Designing a minibinder against NADH-quinone oxidoreductase subunit C

A surface that mixes exposed hydrophobic side chains with charged ones poses a double problem: a binder must cover the greasy groups without stripping water from charges it cannot pair. Our target, NADH-quinone oxidoreductase subunit C from Methylobacillus flagellatus, offers such a site. All structures and binding outcomes here come from computation, not measurement.

Target sequence: MTRLEQLKQHLQDVFGNSITRLQECRNEVTIECQAPCLLEVANLLRDHKLLKFEQLIDLCGVDYADYGEGSWSGLRYATVYHFLSVSLNQRLRLRVFAPDDDFPVLPTVVDIWPVANWFERESFDLFGIMYEGHPDLRRLLTDYGFVGHPFRKDFPMIGNVEMRYDPERQRVVYQPVTIDPRNNVPRVIREEGFHHG

Starting 64-residue minibinder: DFEYLRFLFKSEEEFEEFLELMEEGDFEEFQNFLYRVFPGPDSYDIVVRESAERLFKKYQKEKR

This is the structural model for those sequences.
């Protein structure tokens, strides 16, 4: 039995019906689970002796609205996780769709892989996916504009957001001027993440 | 139905008001509530308000 065949068997044995899809492509396994199962699946991925995915190497939001030139009929928003087990020398991709297209929410995995803090913030900023339990989604974005290339200048039009002083917080914040920022954000941002898996 | 959004609210009373407005409110009342509970100009409050407005409009259509 090959390493990938063993990994697929271990995933079936550990998760059973908690995984809704399992496929293999180019020597990499991709699984899907439902949002309510995410935290259970994630804890076992990190801790189970046959899985031991110690590293979350990438996390990216995805907007499927125009996938296949608009032919996509499934859920609109997902988060794709890329894991590495150094101890077992294996990789895995996990895709989880947010169950509601109007108000996309997924549980945070920050308590399982702390690096997710940065990745989930980026996904929130780009796609408007809420990560329930994330400690830093309410942080102000004032300092990102200073780092030479505010991500807003790469994609959103100036009319989409503006800087304002928030007297209650005593700092500068970004806010929309006329339209929903998510409507103007490109759908595919983290292509590097997909290639690393 | 809307239980997955409970974490957004500071109190049970706020969430119950959200549910009442989803069921019985008009859009202006709902929008005024959103600005009261999520008042900041930060992107978190903006995303929450706009997502809730989309959800409200869809729910009102489905109720007839």
């Amino acid at each position: 039995m090959t390493r990938l065949e063993q990994l697929k068997q271990h995933l079936q044995d550990v998760f059973g019906n908690s995984i809704t899809r399992l496929q293999e492509c180019r020597n990499e396994v991709t699984i899907e689970c439902q949002a309510p199962c995410l935290l259970e699946v994630a804890n076992l991925l990190r801790d189970h002796k046959l899985l031991k995915f110690e590293q979350l190497i990438d996390l990216c939001g995805v907007d499927y609205a125009d996938y296949g030139e608009g032919s996509w009929s499934g859920l609109r928003y997902a988060t794709v996780y890329h894991f590495l087990s150094v101890s077992l020398n294996q990789r895995l991709r996990l895709r989880v769709f947010a169950p509601d297209d109007d108000f996309p929410v997924l549980p945070t995995v920050v308590d399982i892989w702390p690096v997710a803090n940065w990745f989930e913030r980026e996904s929130f900023d780009l796609f408007g996916i809420m990560y329930e339990g994330h400690p830093d989604l309410r942080r102000l974005l004032t300092d990102y504009g200073f780092v030479g290339h505010p991500f807003r200048k790469d994609f959103p039009m100036i009319g989409n957001v503006e800087m304002r002083y928030d007297p209650e917080r005593q700092r500068v914040v970004y806010q929309p001027v006329t339209i929903d920022p998510r409507n103007n954000v490109p759908r595919v941002i983290r292509e590097e993440g997909f290639h690393h898996g | 139905d809307f239980e997955y959004l409970r974490f957004l609210f500071k109190s049970e009373e706020e969430f119950e008001e959200f549910l009442e407005l989803m069921e019985e409110g008009d859009f202006e009342e709902f929008q005024n509530f959103l600005y009261r509970v999520f008042p900041g100009p930060d992107s978190y409050d903006i995303v929450v308000r706009e997502s809730a407005e989309r959800l409200f409009k869809k729910y009102q259509k489905e109720k007839r």

At the start, the binder's first helix lays Tyr4, Leu5, Phe7 and Leu8 over the patch around target Phe103 and Val105. Its fourth helix runs from target Arg138 and Phe124, past Met130, to Phe103 and Asp102. Each step makes substitutions in the current lead, the best design so far, and is judged against it.

With Y4M+D45Y, computed binding goes down sharply. Binder Tyr4 rests on target Val105, and binder Asp45 forms a salt bridge with target Arg138. The variant has no reliable bound structure, so its contacts are unknown. Losing the ring or losing the charge could each matter.

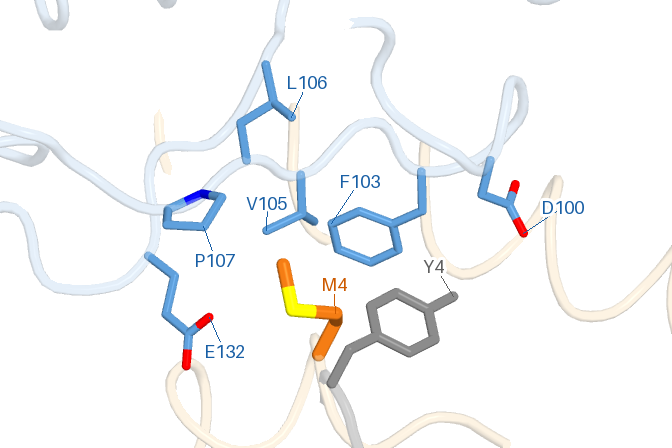
Y4M is shown near target Phe103, Val105 and Glu132, with the old side chain gray, the new one orange and target residues blue. Dashes in these pictures mark polar contacts in a single prediction; the description keeps to bonds found in a majority of the models.

V47W+S51E is expected to hurt a great deal. Binder Val47 lies against target Phe124 and Gly128, and binder Ser51 against target Phe103. The variant cannot be placed with confidence. Plausibly the indole is too bulky, or the carboxylate pays a price for sitting beside a nonpolar ring.

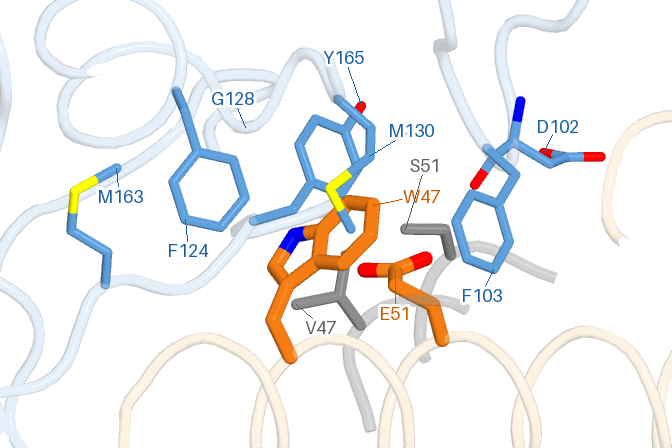
V47W+S51E is shown with target Phe103, Phe124, Gly128 and Met130.

S43F+A52V brings computed binding down. Binder Ser43 only grazes target Phe124, Asp125 and Arg152, whereas phenylalanine settles on the first two. Binder Val52 meets target Phe103, as alanine does. However, the binder moves, and despite gains elsewhere its Val47 leaves target Gly128 and its Val48 leaves target Met130. Added bulk may be disturbing the central packing.

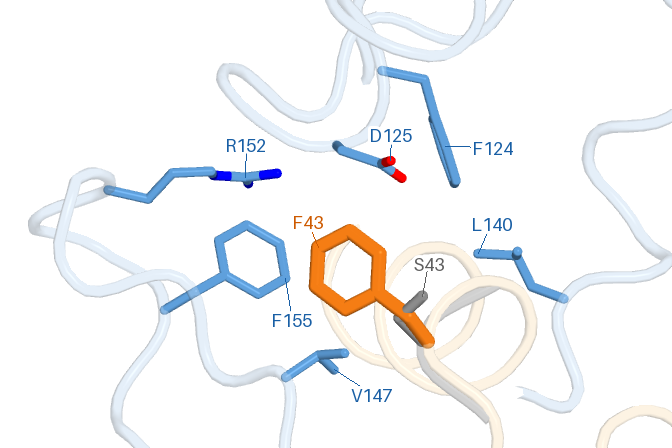
S43F is shown near target Phe124, Asp125 and Arg152, with the old binder overlaid on the new pose.

The next step is V47Y+K58R, and computed binding goes down. Binder Tyr47 keeps valine's partners, adds target Met130 and His149, and hydrogen bonds to the backbone of target Gly128. Binder Arg58 pairs with target Asp100 as well as lysine's partner, Asp102. These apparent gains do not explain the result, though the binder shifts and its Val48 again loses target Met130.

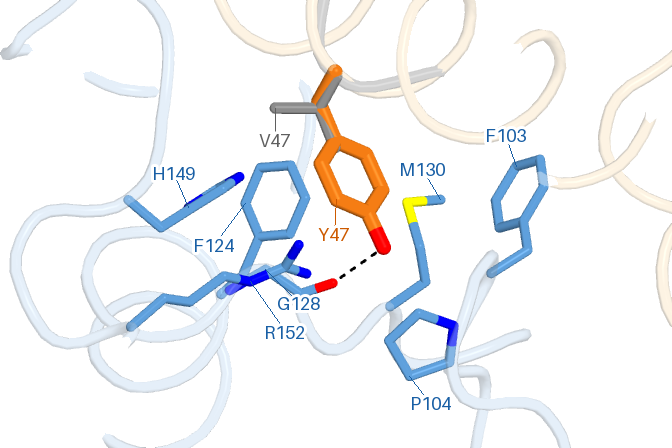
V47Y is overlaid near target Phe124, Gly128, Met130 and His149.

For F7N+S51H, computed binding goes down steeply. Binder Phe7 covers target Val105 and Glu132, while asparagine hydrogen bonds to Glu132 but gives up Val105. Binder His51 reaches beyond target Phe103 to Pro104, Met130 and the Gly128 backbone, and binder Val47 slips off that glycine. Lost hydrophobic cover and crowding are both reasonable suspects.

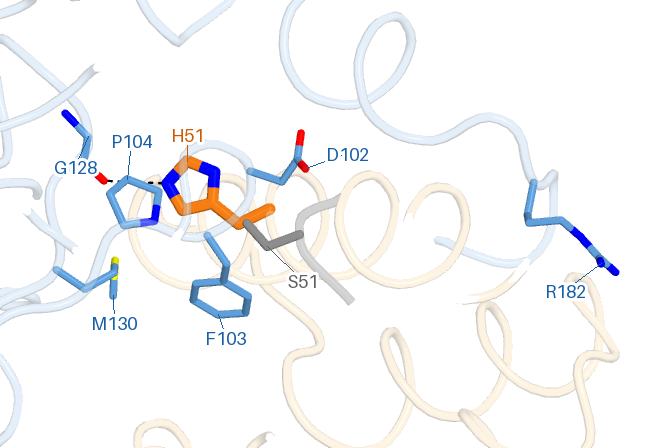
S51H is shown with target Phe103, Pro104, Gly128 and Met130.

P41N+S51K is expected to hurt. Binder Pro41, in a loop, touches target Val173, whereas asparagine finds no lasting partner. Binder Lys51 extends past target Phe103 to Pro104, Gly128 and the Gln170 backbone. As the binder moves, its Val47, Val48 and Arg54 lose their respective contacts with target Gly128, Met130 and the Asp102 backbone. The long lysine may be displacing the helix.

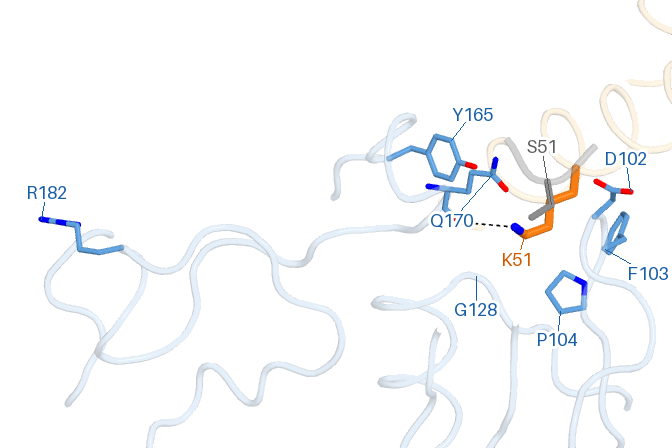
S51K is shown with target Phe103, Pro104, Gly128 and Gln170.

D45W+E50R sends computed binding far down. The salt bridge from binder Asp45 to target Arg138 gives way to a tryptophan that merely brushes target Leu140. Binder Arg50 reaches target Ile158, where glutamate has no stable contact, and the binder repositions. Trading an ion pair for a poorly seated ring may be costly, but the two substitutions cannot be separated.

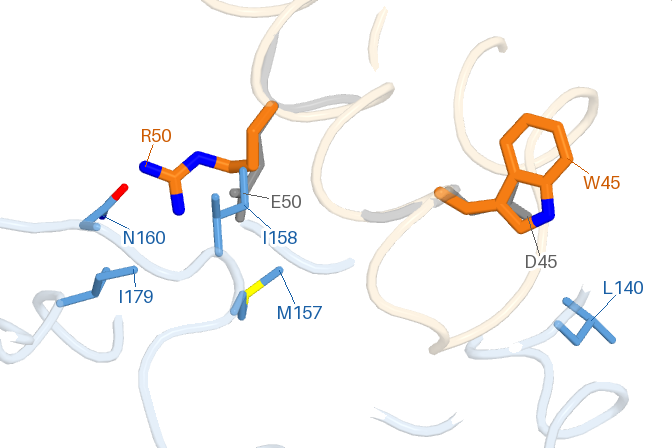
D45W+E50R is overlaid near target Leu140 and Ile158.

Under S43T+V47D, computed binding goes down. Binder Thr43 sits more firmly on target Phe124 than serine does and hydrogen bonds to target Asp143. Binder Asp47 keeps target Phe124 but exchanges Gly128 for a hydrogen bond to His149, while binder Val48 loses target Met130. The new bonds probably do not repay the cost of putting a charge in a hydrophobic spot.

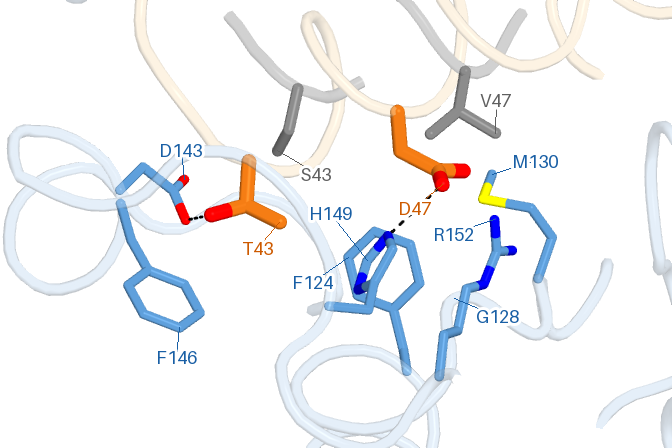
S43T+V47D is shown with target Phe124, Asp143 and His149.

S51I+R54Q is expected to hurt badly. It replaces the small serine next to target Phe103, along with the arginine that lies on target Asp102 and hydrogen bonds to its backbone. No trustworthy complex emerges. Acidic, aromatic, basic and aliphatic replacements for binder Ser51 have now all appeared in losing variants, which suggests a size limit, although none comes alone.

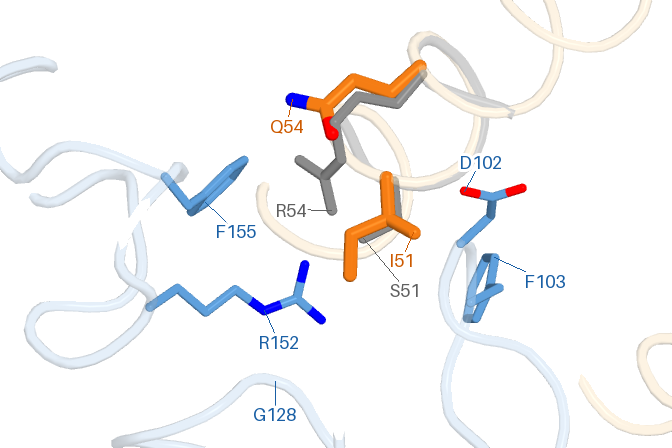
S51I+R54Q is overlaid near target Asp102 and Phe103.

With S43R+E53V, computed binding goes up, and this variant becomes the current lead. The binder adjusts its position, and in place of serine's glancing contact, its Arg43 lies on target Phe124 and hydrogen bonds to the backbone of target Asp125. Arginine seems well suited, offering an aliphatic stem to the ring and a positive donor group near an acid. Binder position 53 has no persistent contact before or after, so Arg43 is the likelier contributor, though it is not isolated.

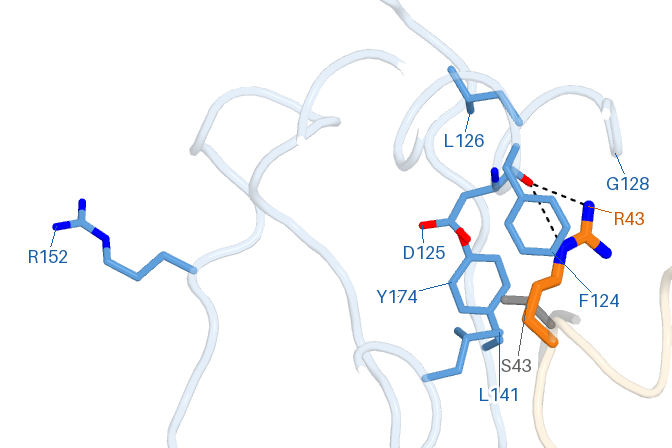
S43R is shown with target Phe124, Asp125 and Leu126.

R43D+V48Y drives computed binding down severely. It removes the arginine from target Phe124 and Asp125, and puts a large ring where binder Val48 meets target Met130. The variant's placement is too uncertain to read. Repulsion from target Asp125 and crowding at Met130 are both possible causes.

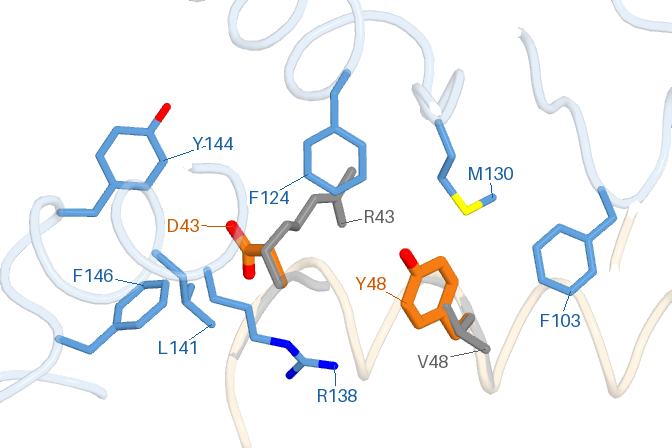
R43D+V48Y is overlaid near target Phe124, Met130 and Arg138.

The pair R43E+R54M is expected to hurt. Binder Glu43 still touches target Phe124 and gains hydrogen bonds to target Asn184, but it brings a negative charge close to target Asp125. Binder Met54 stays on target Asp102, without arginine's hydrogen bond to the backbone, and binder Leu55 slides off that aspartate. Charge repulsion and the missing donors plausibly both contribute.

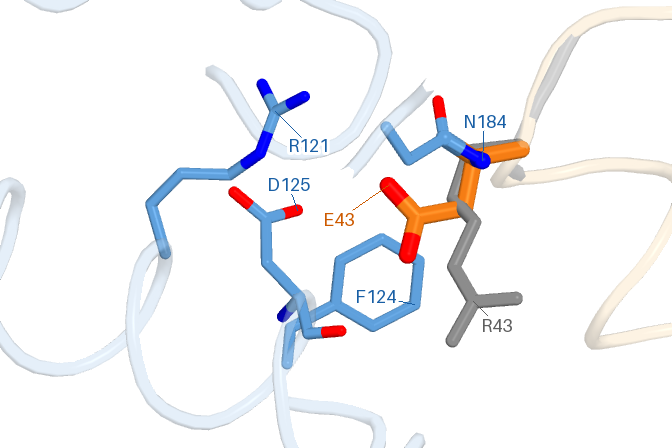
R43E is overlaid near target Phe124, Asp125 and Asn184.

After L8W+L55H, computed binding goes down by a wide margin. Both binder leucines contact target Phe103, from different helices, and Leu55 also touches target Asp102. There is no dependable model of the new interface. A bulkier ring on one side and a more polar one on the other may spoil the pocket around the phenylalanine.

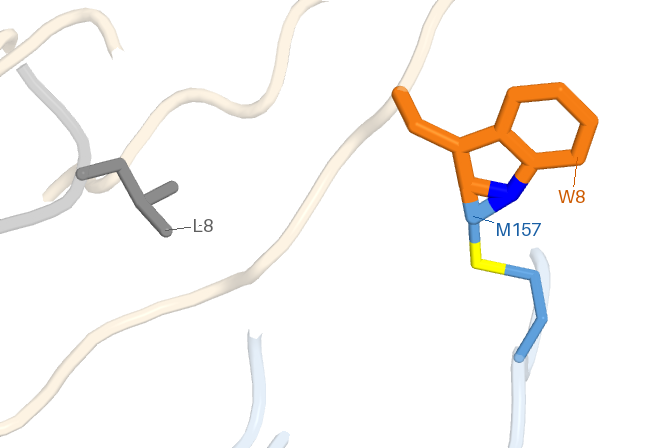
L8W is overlaid near target Met157.

F30L+P41N is expected to help, and both substitutions join the current lead. Neither binder position holds a steady contact before or after, since Pro41 has by now left target Val173. The binder shifts, and its Arg43 gains packing against target Asp125. The effect may be indirect, through the third helix or the loop. P41N also appears in the losing pair with S51K, which points suspicion at that lysine, though the backgrounds differ.

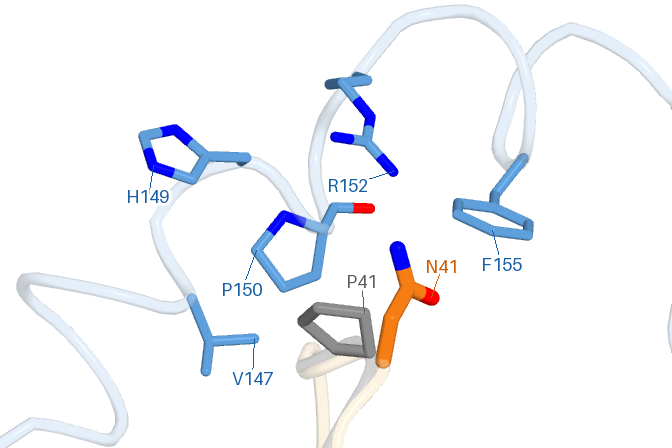
P41N is overlaid near target His149, Pro150 and Arg152.

With L19K+F27L, computed binding goes up slightly, and the pair is carried forward. These positions, in the binder's second and third helices, make no lasting contact with the target in either form. The contacts do not explain this small gain.

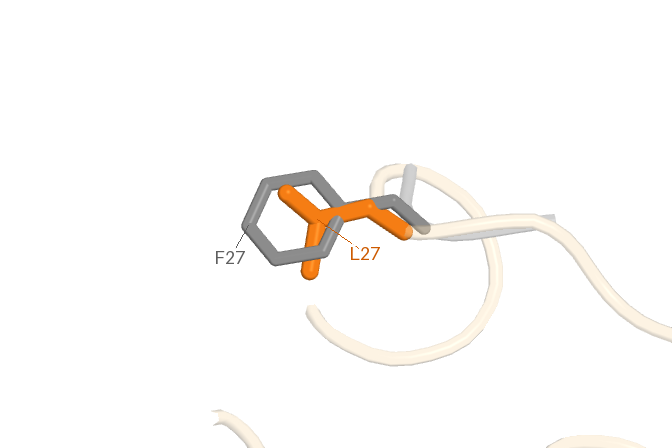
F27L is overlaid on the new pose, with no target residue close enough to draw.

D42Y+L55H is expected to hurt greatly. Binder Asp42, in the loop, rests on target Leu140, and binder Leu55 on target Asp102 and Phe103. The variant yields no convincing bound arrangement. Both variants containing L55H fall far behind, which suggests that the leucine matters, although each carries another substitution.

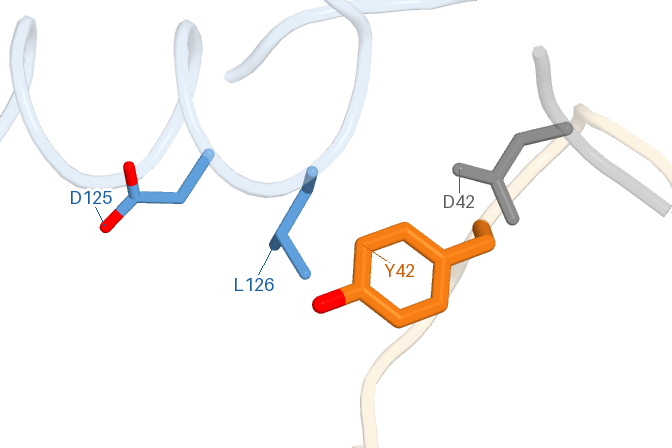
D42Y is overlaid near target Asp125 and Leu126.

The best design overall carries L19K+F27L+F30L+P41N+S43R+E53V. Its computed binding is far above that of the start, and its interface is predicted with confidence.

Final sequence: DFEYLRFLFKSEEEFEEFKELMEEGDLEELQNFLYRVFPGNDRYDIVVRESAVRLFKKYQKEKR

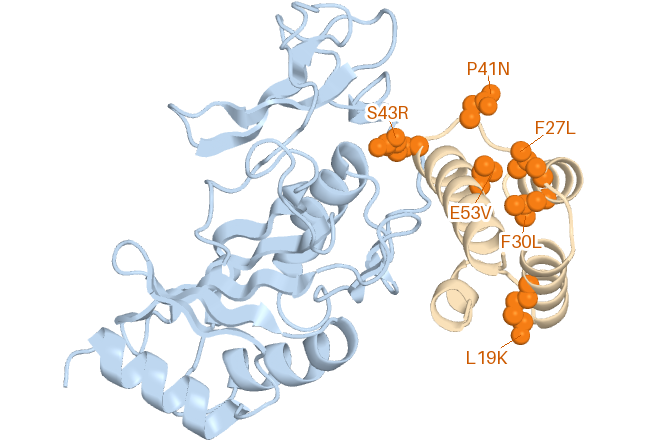
The final complex is shown with the target pale blue, the binder pale orange and the side chains that differ from the start as orange spheres.

The predictions favor a binder that surrounds target Phe103 with aliphatic side chains, here Leu5, Leu8 and Leu55, with a small residue such as Ser51 alongside. Aromatic binder residues cover the neighboring surface: Tyr4 and Phe7 lie on target Val105, and Tyr44 on target Phe124, Met130, Leu137 and Arg138. Compact hydrophobic residues at binder positions 47 and 48 appear to keep the fourth helix close to target Phe124, Gly128 and Met130.

At the acidic edges, the predictions favor long, positive hydrogen bond donors. Binder Arg43 bonds to the backbone of target Asp125, binder Arg54 to that of target Asp102, and binder Lys58 pairs with target Asp100 and Asp102. Substitutions away from the contact surface can also raise computed binding.

Because the substitutions come in pairs, lessons about single positions remain inferences. Within that limit, the predictions argue against acids at binder positions 43 and 47, larger side chains at 47, 48 and 51, histidine at 55, and giving up Arg54. New contacts seem to be worth little when they lift the helix off the hydrophobic center of the site.